A helical aspartate, flanked by other charged residues and adjoining a hydrophobic patch, lay at the center of the site on the target, a YozE family protein from Bacillota. A nanobody (VHH) was varied against this site, each design being compared with its parent, the best design up to that point. All structures and effects on binding were computed, and none was measured.

Target sequence: MKFIIWLKHIKEINRPVGDLAYDILRDRNFPNSNNYADMSSYLERKLDRNQFKMFEKLYELYKSDIN

Starting nanobody: QVQLVESGGGSVQAGGSLRLSCAASGNTSDIYAMGWFRQAPGKEREGVAALRWRTGTTYYADSVKGRFTVSLDNAKNTVYLQMNSLKPEDTALYYCAASTDVFYSGYLRPGSYDYWGQGTQVTVSA

This is the structural model for those sequences.
């Protein structure tokens, strides 16, 4: 399962994480590769420090869920 | 292609209240966020309050927290700024702004917004 598809569920559960998930899902320029290095590089340029930590935790949850 | 029209500006005494309205038209389903900005003579435009269109999450400048409230009427595609306990320092031309692009952060930064109204004057007398 791709990260972007998994995000659809998360945006409904938790307000701070849900807002980030919603923004990623709406962002037409978000990397289409499902490659962590591409996604993290892109978001590092867009997110503040706290939002980026939230992304990192969200990605670890995703990796745990799909295993 | 969003058009914005502000209304509700005027003159009030310090301690008074005003309610600004910003009616959005055009591709309003494409709106990501809307914000209120203000500019006093000789000063730079500054963010006052903003909200996320779909979730209603709000953001406020420290100088207006507890006094101003931004809200959305989805049925009318209209954003309001309720301004209470007004001070002479609040005197400014108030602008409504909208973005259709995701910007993740910077809701009170003018550069995040692409569509602007013409502004409505608020004057607060001592």
């Amino acid at each position: 399962m791709k990260f972007i598809i998994w995000l659809k569920h998360i945006k409904e559960i938790n307000r701070p994480v849900g807002d980030l998930a919603y923004d990623i899902l709406r962002d037409r320029n978000f990397p289409n590769s499902n490659n962590y290095a591409d996604m993290s590089s892109y978001l590092e340029r867009k997110l503040d420090r706290n939002q980026f930590k939230m992304f990192e935790k969200l990605y670890e949850l995703y990796k745990s869920d799909i295993n | 292609q969003v058009q914005l029209v502000e209304s509700g500006g005027g003159s009030v005494q310090a301690g008074g209240s005003l309610r600004l309205s910003c009616a959005a038209s055009g591709n309003t389903s494409d709106i990501y966020a809307m914000g209120w900005f203000r500019q006093a003579p000789g000063k730079e435009r500054e963010g006052v309050a903003a909200l996320r269109w779909r979730t209603g999450t709000t953001y406020y400048a420290d100088s207006v927290k507890g006094r101003f409230t931004v809200s959305l009427d989805n049925a009318k595609n209209t954003v309001y700024l309720q301004m209470n306990s007004l001070k002479p320092e609040d005197t400014a031309l108030y602008y409504c702004a909208a973005s259709t692009d995701v910007f993740y952060s910077g809701y009170l930064r003018p550069g995040s917004y692409d569509y602007w109204g013409q502004g409505t004057q608020v004057t607060v007398s001592a």

Residues are numbered sequentially along each chain, without an antibody numbering scheme. In the starting model, the central aspartate, target Asp23, met all three binding loops of the nanobody: Tyr32 from CDR1, Arg52 from CDR2, and Val102 and Tyr104 from CDR3.

## Design 1: positions 54 and 102

R54K+V102G was computed to be strongly unfavorable. In the parent, binder Arg54 hydrogen-bonded to and lay against target Tyr22, while binder Val102 rested on target Asp23 and Arg26. The variant could not be placed reliably. Glycine removes the valine's packing surface and may loosen CDR3, although the lysine could also have contributed.

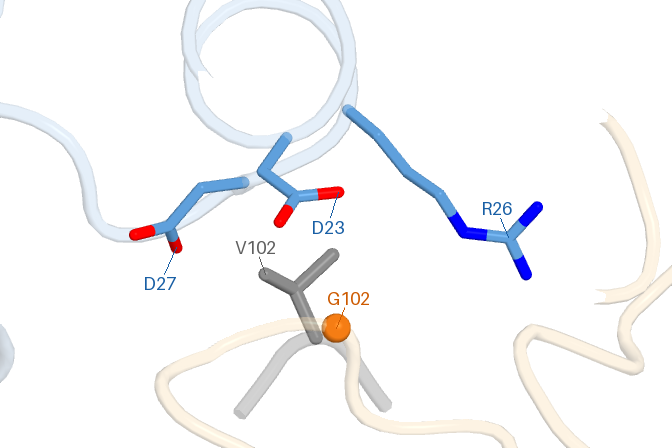
V102G laid onto the parent's pose, with the old side chain in gray, the new residue in orange and target Asp23, Arg26 and Asp27 in blue. Here and below, any dashes link polar atoms that lie close in one sampled model; the text counts only contacts that most of the models share.

## Design 2: positions 30 and 52

With D30W+R52I, computed binding went down sharply. Binder Asp30 had made a backbone hydrogen bond to target Arg26, and binder Arg52 had formed salt bridges with target Asp19 and Asp23. No dependable binding mode emerged. Isoleucine cannot pair with carboxylates, which offered a likely explanation, but the effect of the bulky tryptophan was not separated.

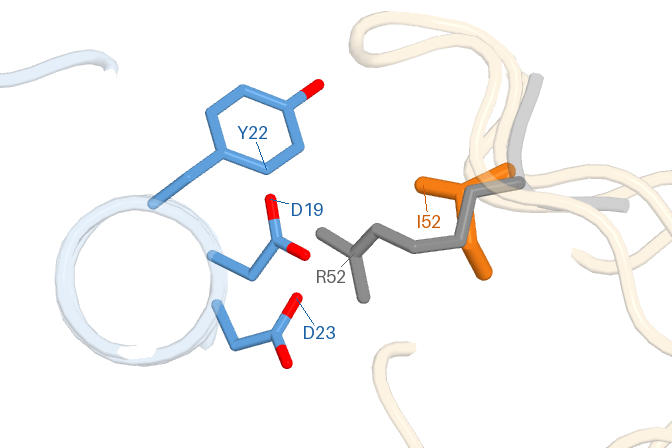
R52I with target Asp19, Tyr22 and Asp23.

## Design 3: positions 32 and 107

Y32W+Y107N was predicted to be severely damaging. Binder Tyr32 had hydrogen-bonded to target Asp23 and packed against it and target Arg26, whereas binder Tyr107 only grazed that aspartate. The new complex was too uncertain to interpret. Tryptophan is larger than tyrosine and lacks its hydroxyl, so it may have fitted position 32 poorly.

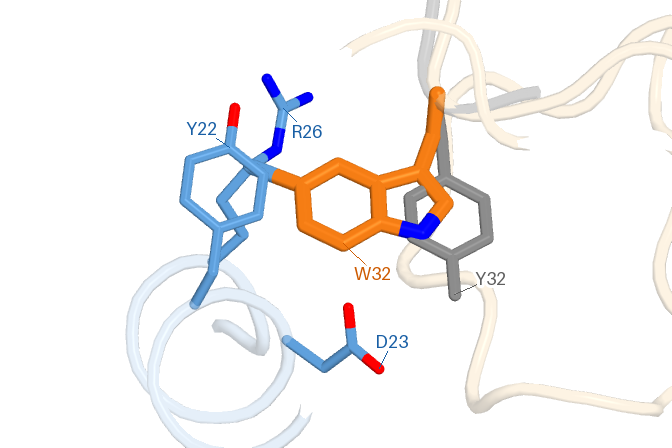
Y32W beside target Tyr22, Asp23 and Arg26.

## Design 4: positions 102 and 104

Computed binding fell steeply with V102L+Y104F. Binder Tyr104 had nestled among target Leu20, Asp23, Ile24, Asp27, Leu43, Lys46 and Leu47, with a hydrogen bond to target Asp27 and a backbone hydrogen bond to target Gln51. The variant had no reliable orientation. Loss of the tyrosine hydroxyl, crowding by the longer leucine at position 102, or both may have been responsible.

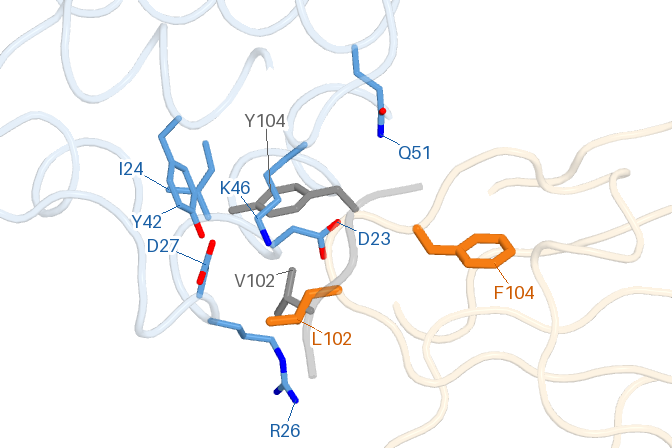
V102L+Y104F among target Asp23, Ile24, Arg26, Asp27, Tyr42, Lys46 and Gln51.

## Design 5: positions 102 and 107

V102K+Y107N was computed to be unfavorable, and its geometry remained unresolved. Lysine put a long, charged chain where the compact binder Val102 had touched target Asp23 and Arg26, possibly incurring repulsion from the arginine. Binder Tyr107 had little direct contact to lose, though it may have supported the loop.

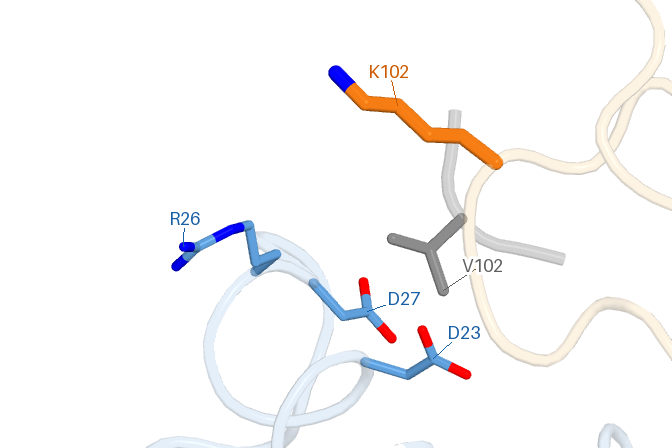
V102K with target Asp23, Arg26 and Asp27.

## Design 6: positions 29 and 54

S29Q+R54S was predicted to be tolerated, leaving computed binding about the same, and the parent was retained. Binder position 29 made no persistent contact before or after. Serine at position 54 gave up the arginine's hydrogen bond and most of its contact with target Tyr22. However, binder Thr55 now packed against that ring and hydrogen-bonded to target Asp19, whose backbone also gained a bond from binder Arg52. These gains may have offset the loss.

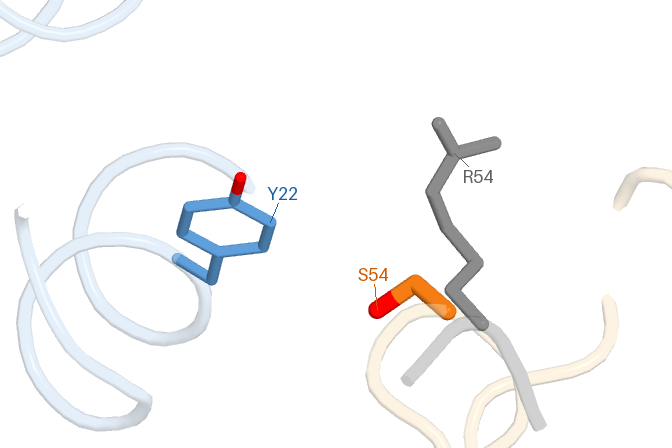
R54S beside target Tyr22.

## Design 7: positions 55 and 112

With T55S+S112N, computed binding went up, and this design became the parent. Binder Thr55 had only brushed target Arg15 and Asp19, whereas the serine hydrogen-bonded to that aspartate, and binder Arg52 gained a bond to its backbone. Binder position 112 had no lasting contact in either form. The smaller serine may have positioned its hydroxyl more easily, although neither substitution was tested alone.

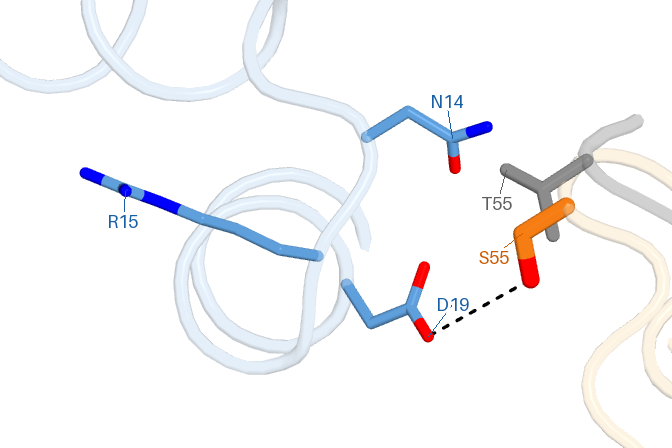
T55S with target Asn14, Arg15 and Asp19.

## Design 8: positions 52 and 104

R52Q+Y104Q was predicted to be highly damaging, and no trustworthy complex was obtained. Glutamine can form hydrogen bonds, but it lacks both the charge that paired binder Arg52 with target Asp19 and Asp23 and the ring that binder Tyr104 laid on the hydrophobic patch. Either loss might have sufficed.

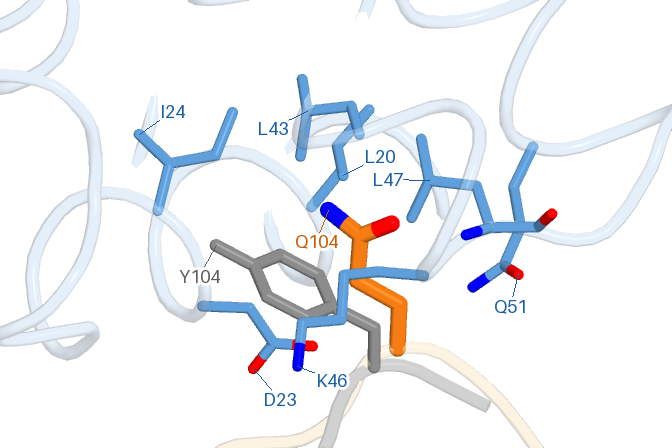
Y104Q laid onto the parent's pose, with target Leu20, Asp23, Ile24, Leu43, Lys46, Leu47 and Gln51.

## Design 9: positions 52 and 57

Computed binding went down with R52N+T57H. Binder Asn52 kept only a glancing contact with target Asp23 in place of the arginine's salt bridges. At binder position 57, histidine exchanged the threonine's hydrogen bond to target Asp19 for packing and a hydrogen bond with target Arg15. Binder Ser55 also lost its bond to target Asp19. The new contacts apparently did not make up for releasing the aspartates.

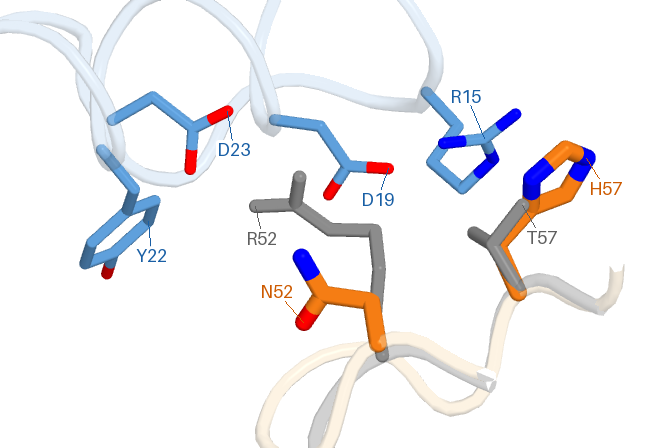
R52N+T57H with target Arg15, Asp19, Tyr22 and Asp23.

## Design 10: positions 101 and 105

D101S+S105G was computed to be unfavorable. Binder Asp101 had lightly touched target Arg28, and binder Ser105 had hydrogen-bonded to the backbone of target Lys46. Neither replacement held a stable contact, although binder Arg54 gained a salt bridge with target Glu12. The lost hydroxyl at position 105, or added flexibility next to binder Tyr104, may explain the decline.

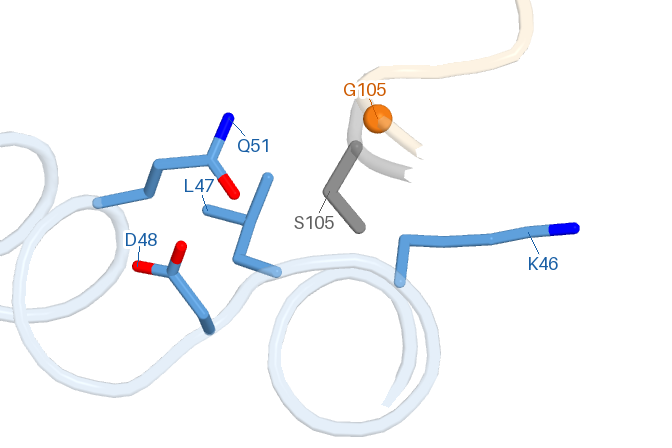
S105G near target Lys46, Leu47, Asp48 and Gln51.

## Design 11: positions 31 and 104

I31V+Y104K lowered computed binding greatly and left the nanobody's placement uncertain. Binder Ile31 had made only marginal contact with target Arg26. The more probable cause was therefore the exchange of binder Tyr104 for a flexible, charged chain among the target's leucine and isoleucine side chains.

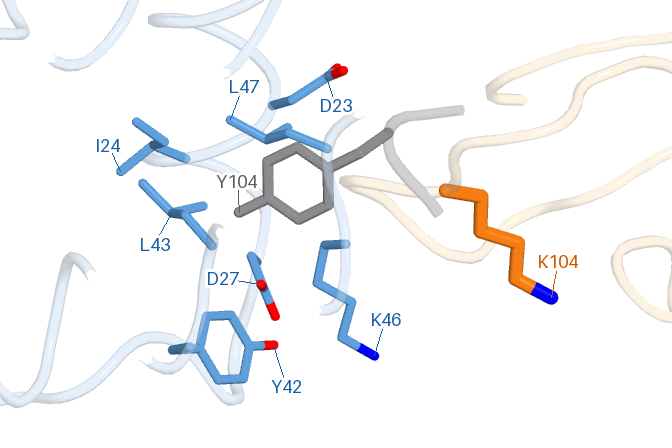
Y104K laid onto the parent's pose, with target Asp23, Ile24, Asp27, Tyr42, Leu43, Lys46 and Leu47.

## Design 12: positions 104 and 105

Y104K+S105H was predicted to be severely damaging, with no credible arrangement of the two chains. It removed the ring of binder Tyr104 together with the serine that bonded to the backbone of target Lys46. Lysine at position 104 had now fared badly with different partners, which pointed to it as a shared cause.

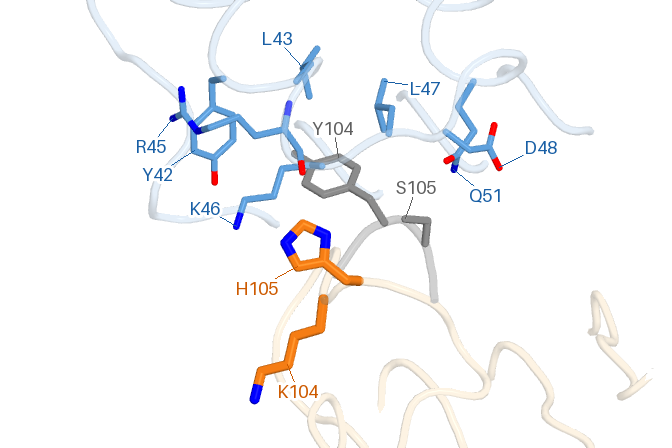
Y104K+S105H laid onto the parent's pose, with target Tyr42, Leu43, Arg45, Lys46, Leu47, Asp48 and Gln51.

## Design 13: positions 30 and 32

D30T+Y32K was computed to be strongly unfavorable. Binder Thr30 lost the backbone hydrogen bond to target Arg26, and binder Lys32 merely skimmed target Tyr22, without the tyrosine's contacts to target Asp23 and Arg26. Bonds from binder Arg52 to the target Asp19 backbone and from binder Thr100 to target Arg26 also disappeared. This spread suggested that CDR1 helped seat the other loops.

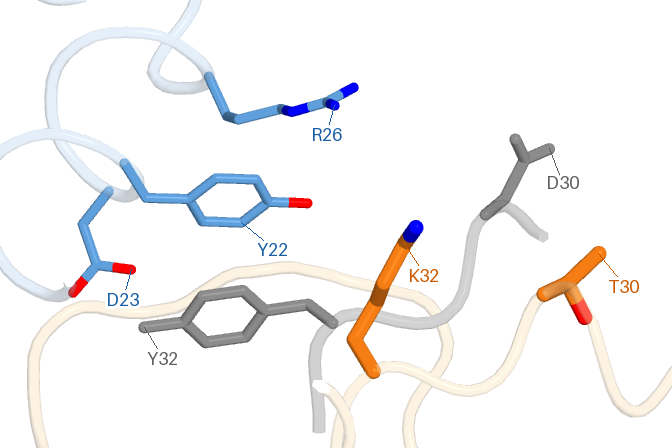
D30T+Y32K with target Tyr22, Asp23 and Arg26.

## Design 14: positions 30 and 104

With D30E+Y104D, computed binding dropped far below the parent's, and the new contacts could not be assigned. Glutamate preserved the charge at binder position 30. Aspartate at position 104 was the more drastic change, since it would bring a short acidic group to the hydrophobic patch, close to target Asp23 and Asp27.

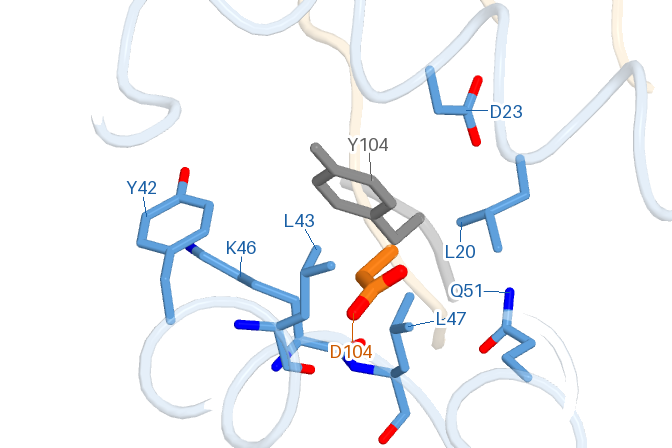
Y104D laid onto the parent's pose, with target Leu20, Asp23, Tyr42, Leu43, Lys46, Leu47 and Gln51.

## Design 15: positions 102 and 104

V102L+Y104F, now made in the parent carrying T55S+S112N, was again predicted to be highly damaging. Binder Val102 had packed against target Asp23, Arg26 and Asp27, the last also being a hydrogen-bond partner of binder Tyr104. Once more no pose was convincing, which suggested that hydrophobic character alone was insufficient at this pair of positions.

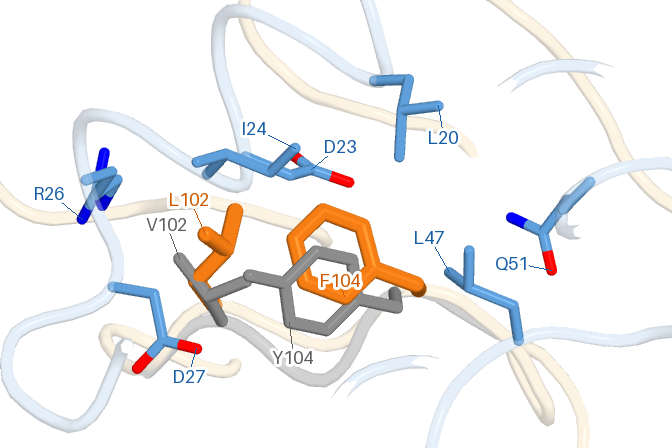
V102L+Y104F laid onto the parent's pose, with target Leu20, Asp23, Ile24, Arg26, Asp27, Leu47 and Gln51.

## Design 16: positions 32 and 102

Computed binding went down steeply with Y32K+V102I, and the complex was poorly defined. Binder Tyr32 and Val102 had both leaned on target Asp23 and Arg26, so the substitutions probably disturbed the same surface. Because Y32K had already accompanied a large loss, little could be concluded about isoleucine itself.

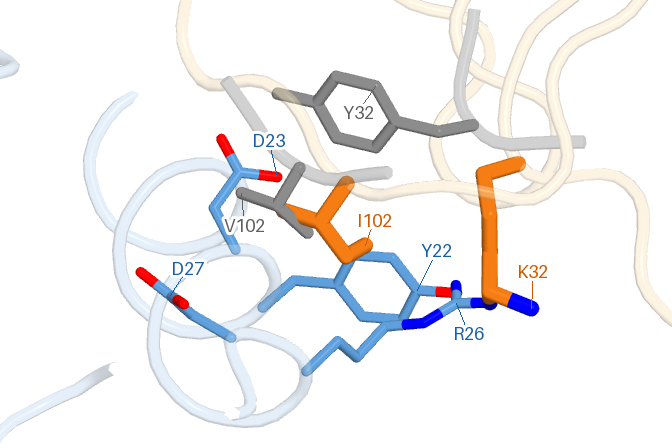
Y32K+V102I with target Tyr22, Asp23, Arg26 and Asp27.

## Design 17: positions 101 and 107

D101E+Y107F was predicted to be advantageous and was carried forward as the parent. Binder Asp101 and Tyr107 had made faint contacts with target Arg28 and Asp23, respectively. Neither replacement engaged the target consistently, and binder Arg52 lost its bond to the backbone of target Asp19. The contacts did not explain the improvement.

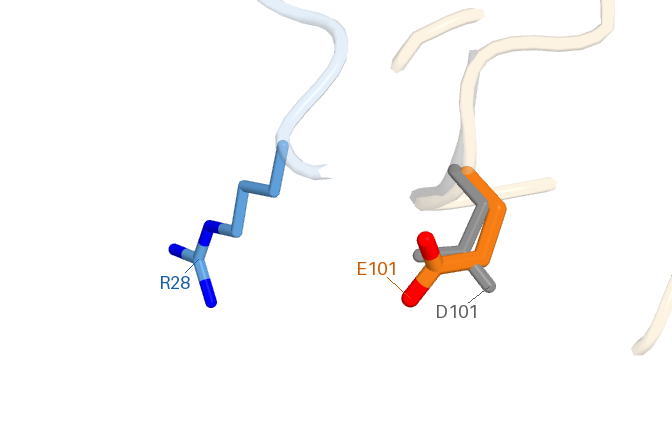
D101E with target Arg28.

## Design 18: positions 54 and 102

R54W+V102D was computed to be very unfavorable. Binder Trp54 lay against target Gly18, Asp19 and Tyr22, but lacked the arginine's hydrogen bond to the glycine backbone and its salt bridge with the aspartate. Binder Asp102 gained a salt bridge with target Arg26 while sitting close to the like charge of target Asp23, on which valine had packed. Since design 6 had tolerated loss of binder Arg54, this repulsion seemed the likelier cause, though tryptophan's bulk could not be excluded.

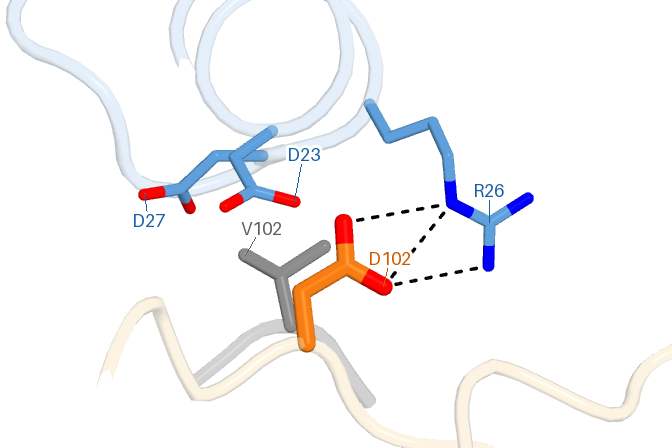
V102D beside target Asp23, Arg26 and Asp27.

## Design 19: positions 32 and 52

Y32R+R52V sent computed binding sharply down and yielded no reliable model. It removed both the hydrogen bond from binder Tyr32 to target Asp23 and the salt bridges from binder Arg52 to target Asp19 and Asp23. An arginine in CDR1 apparently could not stand in for these interactions, even though net charge was preserved.

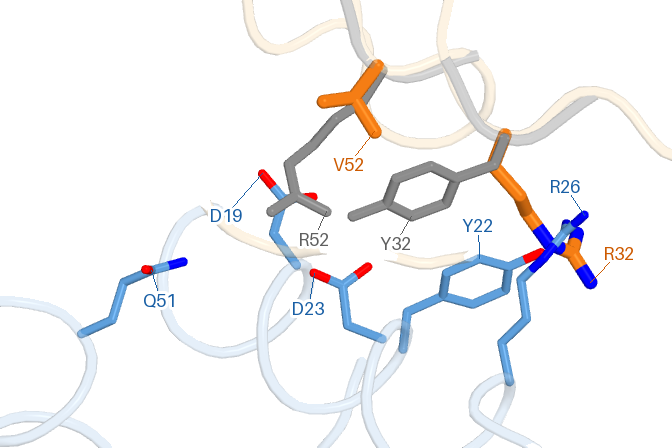
Y32R+R52V laid onto the parent's pose, with target Asp19, Tyr22, Asp23, Arg26 and Gln51.

## The resulting nanobody and the preferences of the site

Design 17 was the best overall, carrying T55S+D101E+Y107F+S112N. Its computed binding was far better than that of the starting nanobody, and its interface was predicted with moderate confidence.

Final nanobody: QVQLVESGGGSVQAGGSLRLSCAASGNTSDIYAMGWFRQAPGKEREGVAALRWRSGTTYYADSVKGRFTVSLDNAKNTVYLQMNSLKPEDTALYYCAASTEVFYSGFLRPGNYDYWGQGTQVTVSA

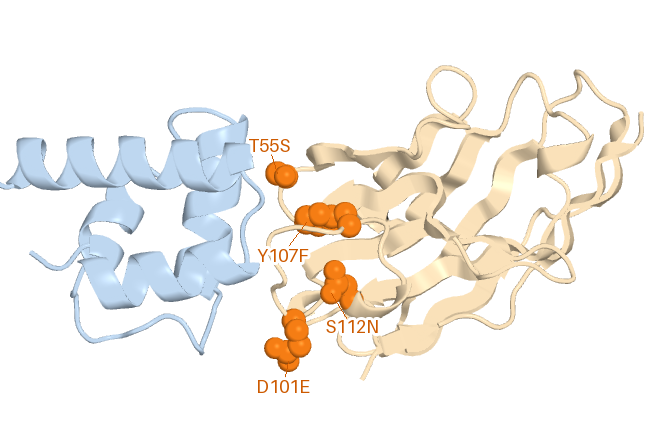
The final complex, with the target in pale blue, the binder in pale orange and side chains that differ from the start as orange spheres.

Because substitutions came in pairs, preferences at single positions remained inferences. In CDR3, the predictions favored binder Tyr104, with a ring for the hydrophobic patch and a hydroxyl for target Asp27, supported by a compact, neutral Val102 and a hydrogen-bonding Ser105. Along the acidic helix, they favored binder Tyr32 against target Asp23, binder Arg52 bridging target Asp19 and Asp23, and small hydroxyl side chains at binder positions 55 and 57 directed at target Asp19. Binder Asp30 and Thr100 held target Arg26 through backbone hydrogen bonds.

Room for change lay mainly at the margins, at binder positions 29, 54, 55, 101, 107 and 112. The predictions disfavored designs that removed the charge at position 52, replaced the tyrosine at 32 or 104 even with another aromatic residue, or altered the size or charge of the valine at 102.